Student: The target is a YigZ family protein from a Clostridiales bacterium.

Target sequence: MEFAKTNEIVEKKSKFLGFLLECEDEETIKKALECLKKEHKKANHICWAGRMKSPFFEKAVDDGEPSGTAGRPILGVMQKKDKQNACIFVVRYFGGIKLGAGGLVRAYAKVAADLLQ

Starting minibinder: DDEEFIRLAFMIMFDLLLNGKFESEEEKREMMKDVAEEAVEEGTDEEVDAFVERFREKASEESADLFARFVEEAREERRQ

Backbone model:
């Protein structure tokens, strides 16, 4: 699976690995998610958001993070930057220090924002 | 641009507090506290004051008072 860009940030010992996928169909998103699950079997969360124009698609997935703290921040960044026909995945390895809801929003948004620079 | 990013993060946090789905009032209270702490940590006093004001305009008086209290508690802890 080829990603257009990847990055990493560390917050309170948690690693957040970002993956930008440029795509125009849901099947490509599903294939990428399966690849990430195989490569990152020990990850605590694989969160993501995707946007496509035609047909219209918008989705945000928290994958076990508190509701609204992961997928929605990623989607919000994509919307602000007017990024379309793409999906951003963020793989998290928990570092043992809780971030809280505000910290999670900031971390997921930062990974996504840095990918779209 | 750090200022632009912080404002975006605050907008997302604001949306979470107003439009988020919570299973309990305790969960909502914990999220308000966490958001208040992050806002005080990352924002200027002026940005945080604006956040509190906007939240008061949209939320119930009880929720707004509670969020404002969490902001004051976070500021006090920072002074220590």
């Amino acid at each position: 699976m080829e990603f257009a860009k990847t990055n990493e940030i560390v917050e309170k010992k948690s690693k957040f690995l970002g993956f930008l996928l440029e795509c125009e169909d849901e099947e490509t998103i599903k294939k990428a998610l399966e690849c990430l699950k195989k490569e990152h079997k020990k990850a605590n969360h694989i969160c993501w958001a995707g946007r496509m124009k035609s047909p219209f698609f918008e989705k945000a997935v928290d994958d076990g993070e508190p509701s609204g703290t992961a997928g929605r921040p990623i989607l919000g960044v994509m919307q602000k930057k007017d990024k379309q026909n793409a999906c951003i995945f963020v793989v998290r390895y928990f570092g043992g220090i809780k971030l809280g809801a505000g910290g999670l929003v900031r971390a997921y948004a930062k990974v996504a924002a840095d990918l779209l620079q | 641009d750090d200022e632009e990013f912080i404002r975006l993060a605050f907008m997302i946090m604001f949306d979470l507090l107003l439009n988020g789905k919570f299973e309990s009032e305790e969960e909502k209270r914990e999220m308000m506290k966490d958001v208040a702490e992050e806002a005080v940590e990352e924002g200027t006093d002026e940005e945080v004051d604006a956040f509190v004001e906007r939240f008061r305009e949209k939320a119930s008086e009880e929720s707004a008072d509670l969020f404002a209290r969490f902001v004051e508690e976070a500021r006090e802890e920072r002074r220590q």

Every structure and effect described here is computed by a prediction model, not measured.

The first variant carries E38T in the binder's second helix. What happens?

Tutor: E38 lies against target G102 and G103 and forms a salt bridge with R106. The variant ranks lower. Threonine keeps the G102 contact and hydrogen bonds to the G103 backbone, but that probably cannot make up for the lost charge pair.

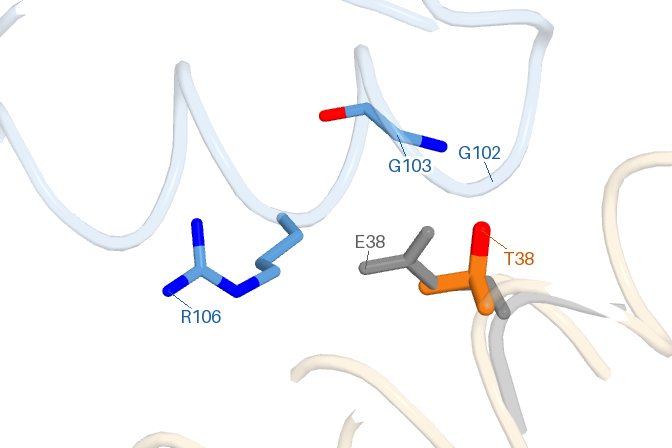
E38T beside target G102, G103 and R106, with the old side chain in gray, the new one in orange and target residues in blue. Each close-up shows one of several predicted models, with close polar atoms joined by dashes; the text counts only contacts that most of the models share.

Student: What about M13F, in the first helix?

Tutor: M13 rests on target G102 and V105. The predicted effect is negative. Phenylalanine touches the same residues, while binder F5 loses target A113. A rigid ring may fit less easily here than flexible methionine.

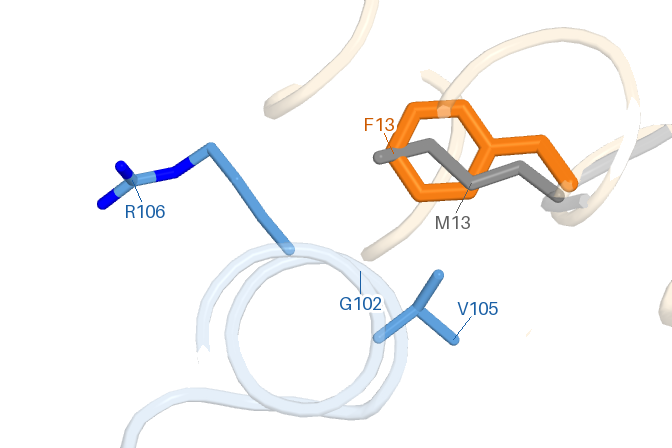
M13F with target G102, V105 and R106.

Student: And L8R, on the same helix?

Tutor: L8 packs against target V77 and K80. This variant is expected to be a much weaker binder. Arginine instead hydrogen bonds to target Q79 and the G76 backbone, the binder shifts, and its D34 loses its contacts. Leucine's nonpolar packing probably helps seat the helix.

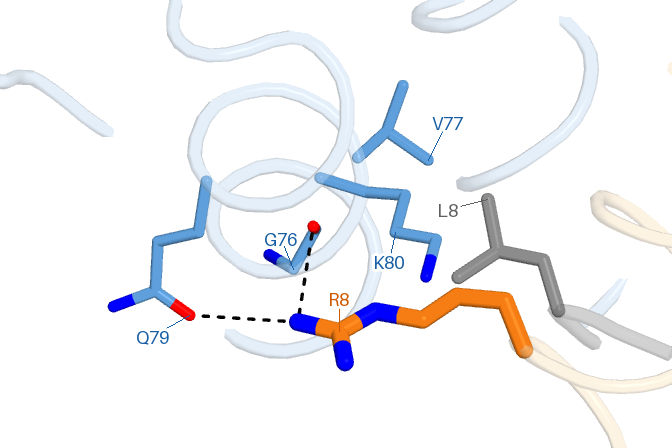
L8R with target G76, V77, Q79 and K80.

Student: How does E38D fare?

Tutor: It shortens the glutamate that meets target G102, G103 and R106. The ranking is essentially unchanged, so the parent sequence stays. Aspartate still touches G102 and pairs with R106, although binder E42 loses its own bridge to that arginine. Charge seems to matter more than length at 38.

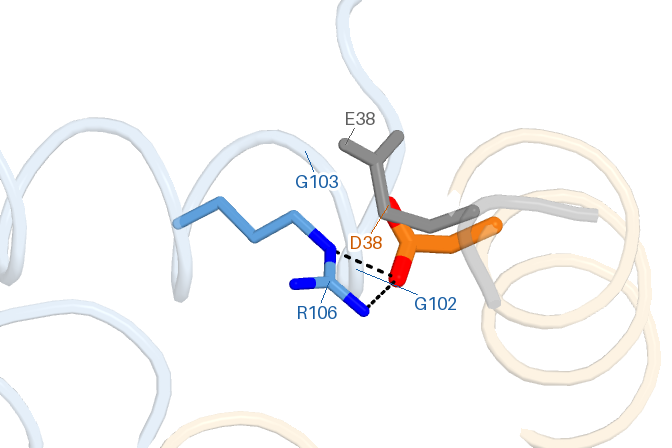
E38D with target G102, G103 and R106.

Student: What does M13V do?

Tutor: It replaces the methionine lying on target G102 and V105, and is predicted to impair binding severely. Valine reaches only V105, and binder D34, E38 and E42 each lose some packing. A short, beta-branched side chain probably underfills this space.

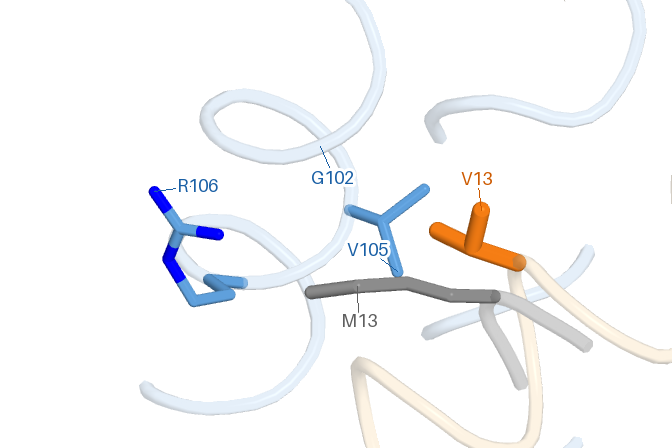
M13V near target G102, V105 and R106.

Student: And I12V, next door?

Tutor: I12 sits against target P73 and V105. The calculation disfavors the mutation. Valine keeps both partners, and contacts elsewhere are both gained and lost, so the cause is unclear. The smaller side chain may simply pack less snugly.

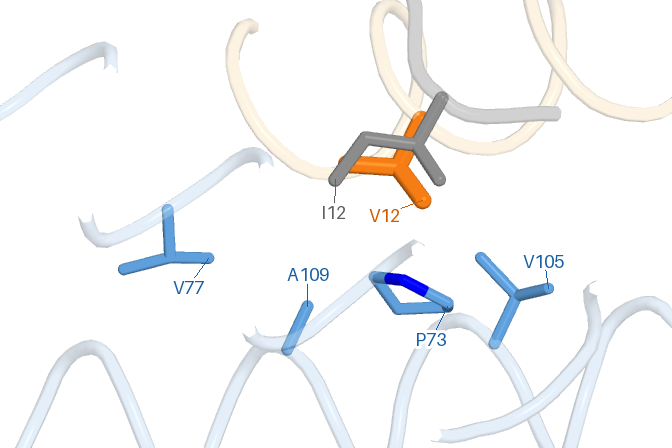
I12V with target P73, V77, V105 and A109.

Student: What happens with L16D, further along the first helix?

Tutor: L16 lies against target G68. The variant ranks far lower. The model cannot place this binder reliably, so there are no new contacts to interpret. Burying a carboxylate against that target loop would plausibly be costly.

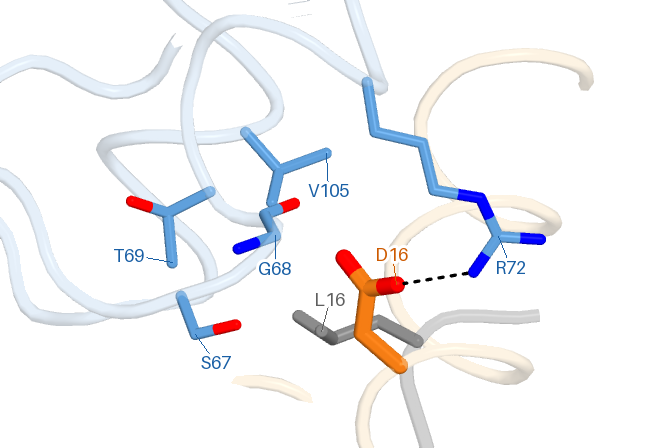
L16D with target S67, G68, T69, R72 and V105.

Student: And L16Q?

Tutor: The same leucine on target G68 becomes a neutral, polar residue. The predicted effect is strongly negative. Glutamine still touches G68, but the binder moves and its D34 loses the hydrogen bond to target A101. This suggests that polarity, even without charge, suits the spot poorly.

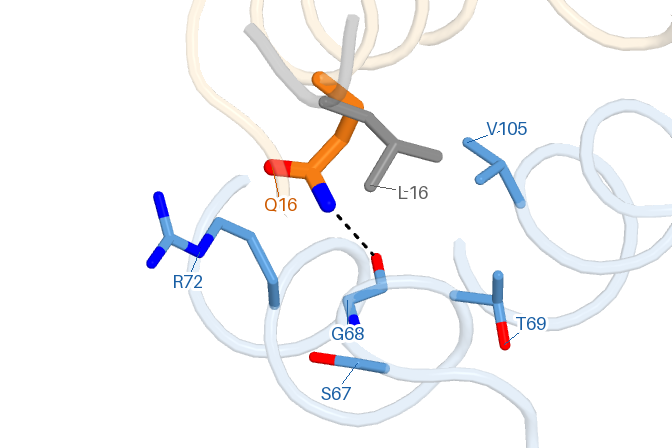
L16Q with target S67, G68, T69, R72 and V105.

Student: What about D34K, in the second helix?

Tutor: D34 nestles against target G100 and A101, hydrogen bonding to the A101 backbone. The variant is expected to be a weaker binder. Lysine gives up those contacts and only grazes target R106. It is probably too long for the niche, and its charged amine cannot accept a hydrogen bond.

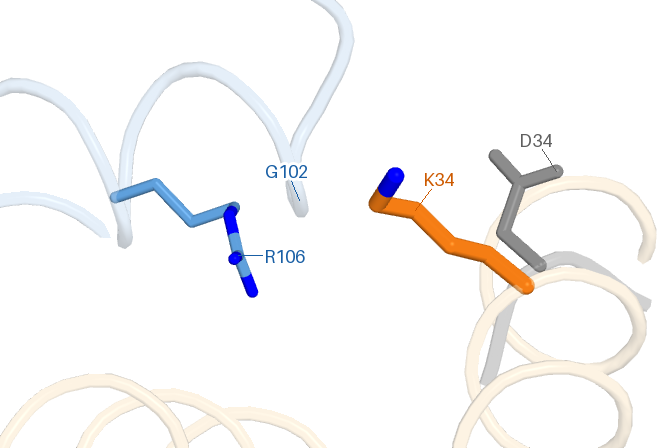
D34K near target G102 and R106, with the old binder overlaid on the new pose.

Student: How does F5M compare with the parent sequence?

Tutor: F5, early in the first helix, spreads across target R106, A109, K110 and A113. The variant ranks lower. Methionine retains all but R106, which suggests that the broad ring covers this helix surface better.

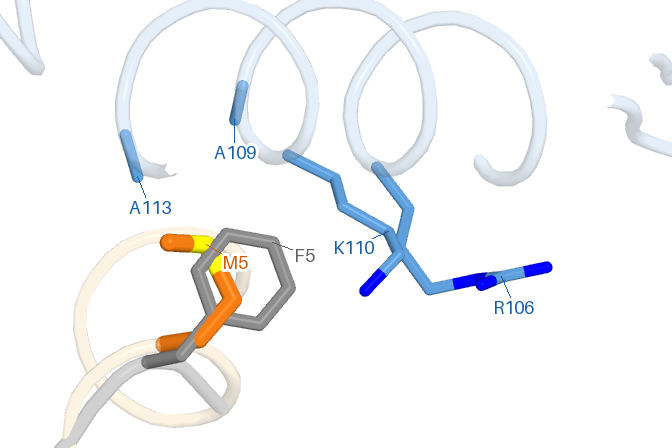
F5M with target R106, A109, K110 and A113.

Student: What does L16R give?

Tutor: Again the leucine against target G68 is replaced, and the mutation is predicted to impair binding. Arginine hydrogen bonds to the target's S67 backbone and touches T69, but binder D34 and E38 lose packing. Those new contacts may explain why it costs less than aspartate or glutamine.

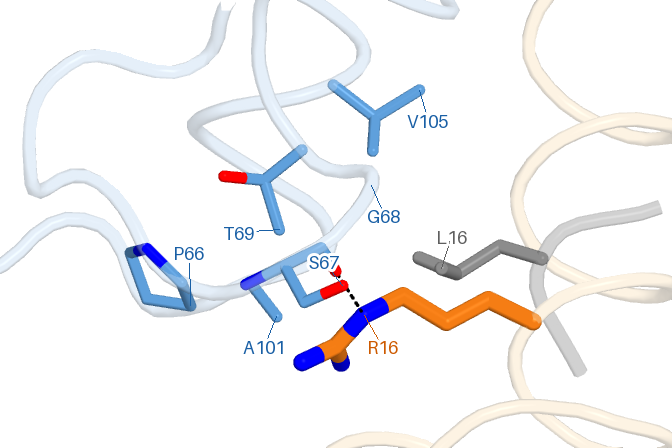
L16R with target P66, S67, G68, T69, A101 and V105.

Student: And E38F?

Tutor: The glutamate touches target G102 and G103 and pairs with R106. The calculation strongly disfavors this variant. The ring lies on G102 and R106 but cannot form a salt bridge, and binder E42 stops packing against R106. Added bulk probably compounds the loss of charge.

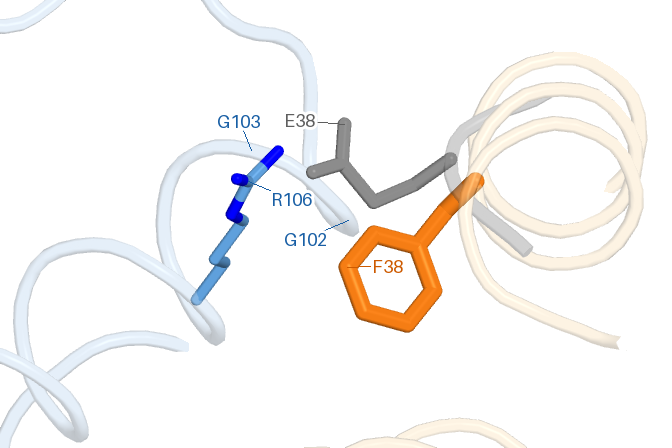
E38F with target G102, G103 and R106.

Student: What about D15Y, in the first helix?

Tutor: D15 forms a salt bridge with target R72. The variant is expected to be a far weaker binder. Tyrosine finds no lasting partner, the pose changes, and binder D34 and E38 lose contacts. The charge pair likely helps orient the whole binder.

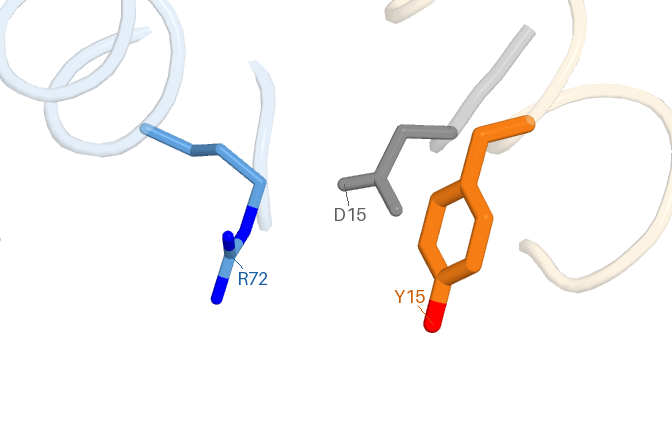
D15Y with target R72.

Student: How does D34S turn out?

Tutor: D34 contacts target G100 and A101, with a hydrogen bond to the A101 backbone. The mutation is predicted to improve binding greatly, and this variant becomes the parent sequence. Serine keeps those contacts and adds a hydrogen bond to the target's G102 backbone. Elsewhere, binder E38 gains packing on target R106, while M13 leaves G102. A small hydroxyl seems to suit the exposed backbone where this target helix begins, and should be easier to bury than a charge.

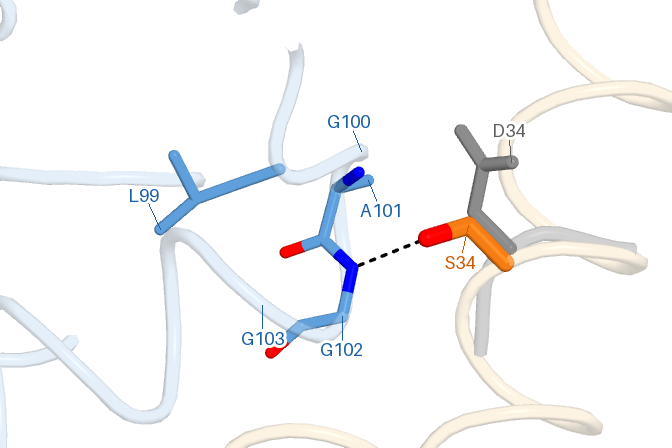
D34S with target L99, G100, A101, G102 and G103.

Student: What does A9L do on that background?

Tutor: A9, in the first helix, only brushes target V105. The variant ranks higher, and A9L is carried forward. Leucine packs against target V105 and R106, and a salt bridge appears between binder E4 and target K81. The larger side chain probably fills space that alanine leaves empty.

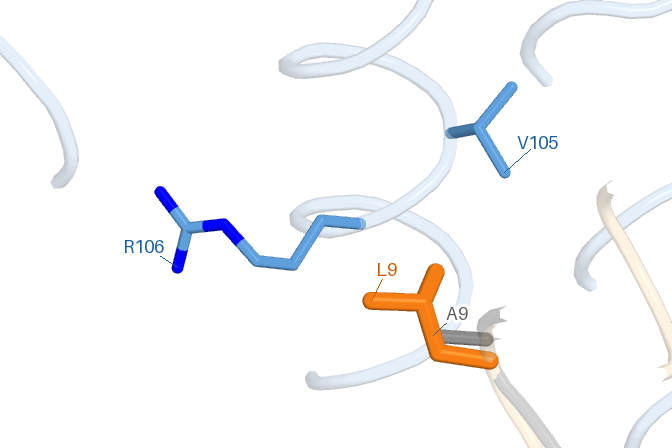
A9L with target V105 and R106.

Student: And E23K?

Tutor: E23 sits in a binder loop with no consistent target contact. The predicted effect is neutral, and the mutation is not kept. Lysine finds no partner either. The bridge from binder E4 to target K81 disappears, which suggests that it contributes little.

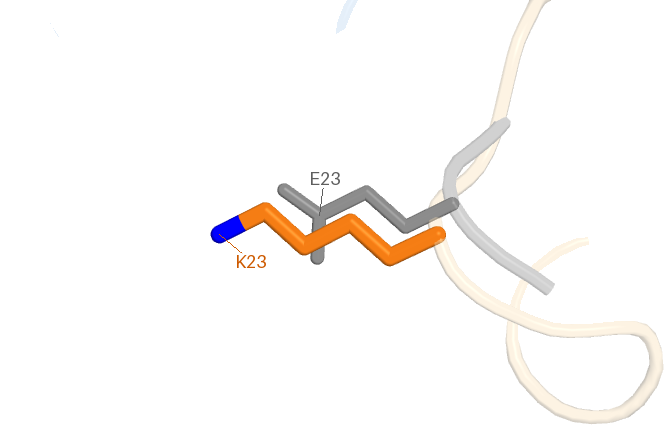
E23K with the old binder overlaid on the new pose and no target residue close enough to draw.

Student: What happens with L16F?

Tutor: L16 still rests on target G68. The calculation favors this variant, so it becomes the parent sequence. Phenylalanine keeps G68 and extends to target T69, A101 and V105. Glycine leaves its backbone exposed, and a flat, nonpolar ring probably covers that patch more fully than leucine does.

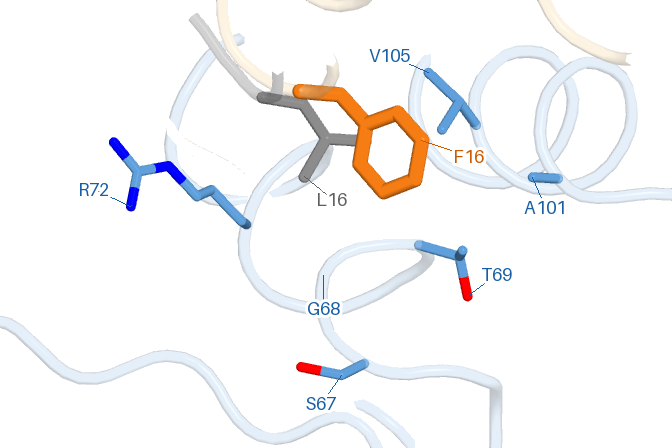
L16F with target S67, G68, T69, R72, A101 and V105.

Student: How about M13L?

Tutor: In this parent sequence, M13 makes only glancing contact with target V105. The variant ranks about level, so methionine stays. Leucine packs against V105 while binder L9 loses that contact, which may amount to an even trade.

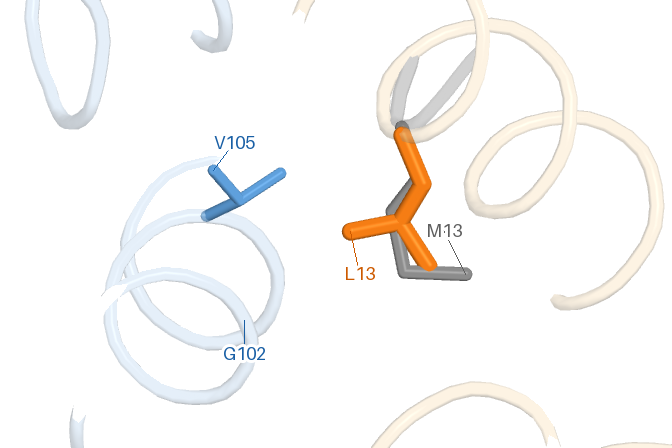
M13L with target G102 and V105.

Student: And E23K on the current parent sequence?

Tutor: The loop glutamate still has no stable partner on the target. Predicted binding is about the same, and the mutation is left out. Lysine does not engage the target either, and a new contact between binder M31 and target P66 brings no evident benefit.

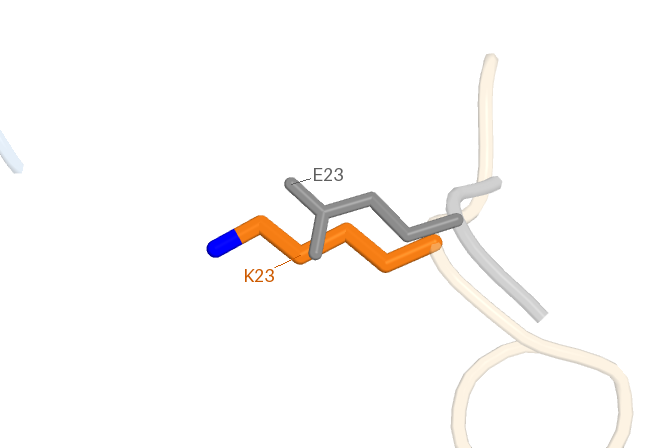
E23K, with no target residue near enough to be shown.

Student: Which design comes out best overall?

Tutor: The one combining D34S, A9L and L16F. It ranks far higher than the start, and its interface is predicted with confidence.

Final sequence: DDEEFIRLLFMIMFDFLLNGKFESEEEKREMMKSVAEEAVEEGTDEEVDAFVERFREKASEESADLFARFVEEAREERRQ

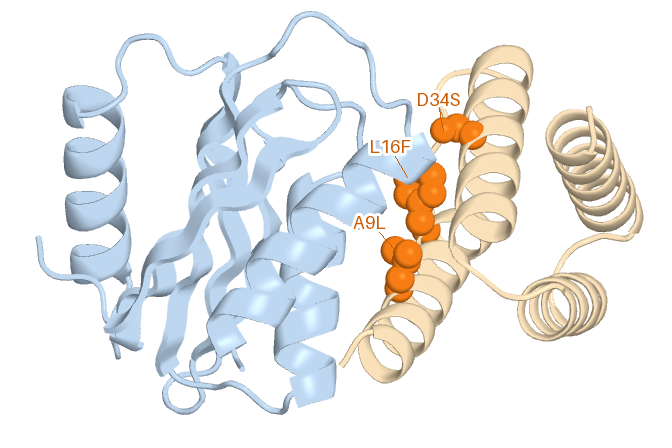
The final complex, with the target in pale blue, the binder in pale orange and the side chains changed by A9L, L16F and D34S as orange spheres.

Student: So what does this target want from a binder?

Tutor: The predictions favor a well-filled nonpolar face on the binder's first helix. That means an aromatic ring at 5 over target R106, A109, K110 and A113, leucine at 8 against V77 and K80, leucine at 9 against V105 and R106, isoleucine at 12 on P73, and phenylalanine at 16 over G68 and T69. Methionine suits position 13, and leucine does about as well in the final background.

Around that face they favor acidic residues opposite the target's arginines: binder D15 for R72, and glutamate or aspartate at 38 for R106. Binder E42 also pairs with R106, though no variant tests it. At 34 they favor a small serine that hydrogen bonds to the backbone of target A101 and G102.

They disfavor arginine at 8, polar or charged residues at 16, lysine at 34, and losing the acid at 15 or 38. They also count against methionine at 5, valine at 12 or 13, and phenylalanine at 13, so nonpolar side chains appear to need the proper shape as well. Reversing the charge at loop position 23 makes little predicted difference.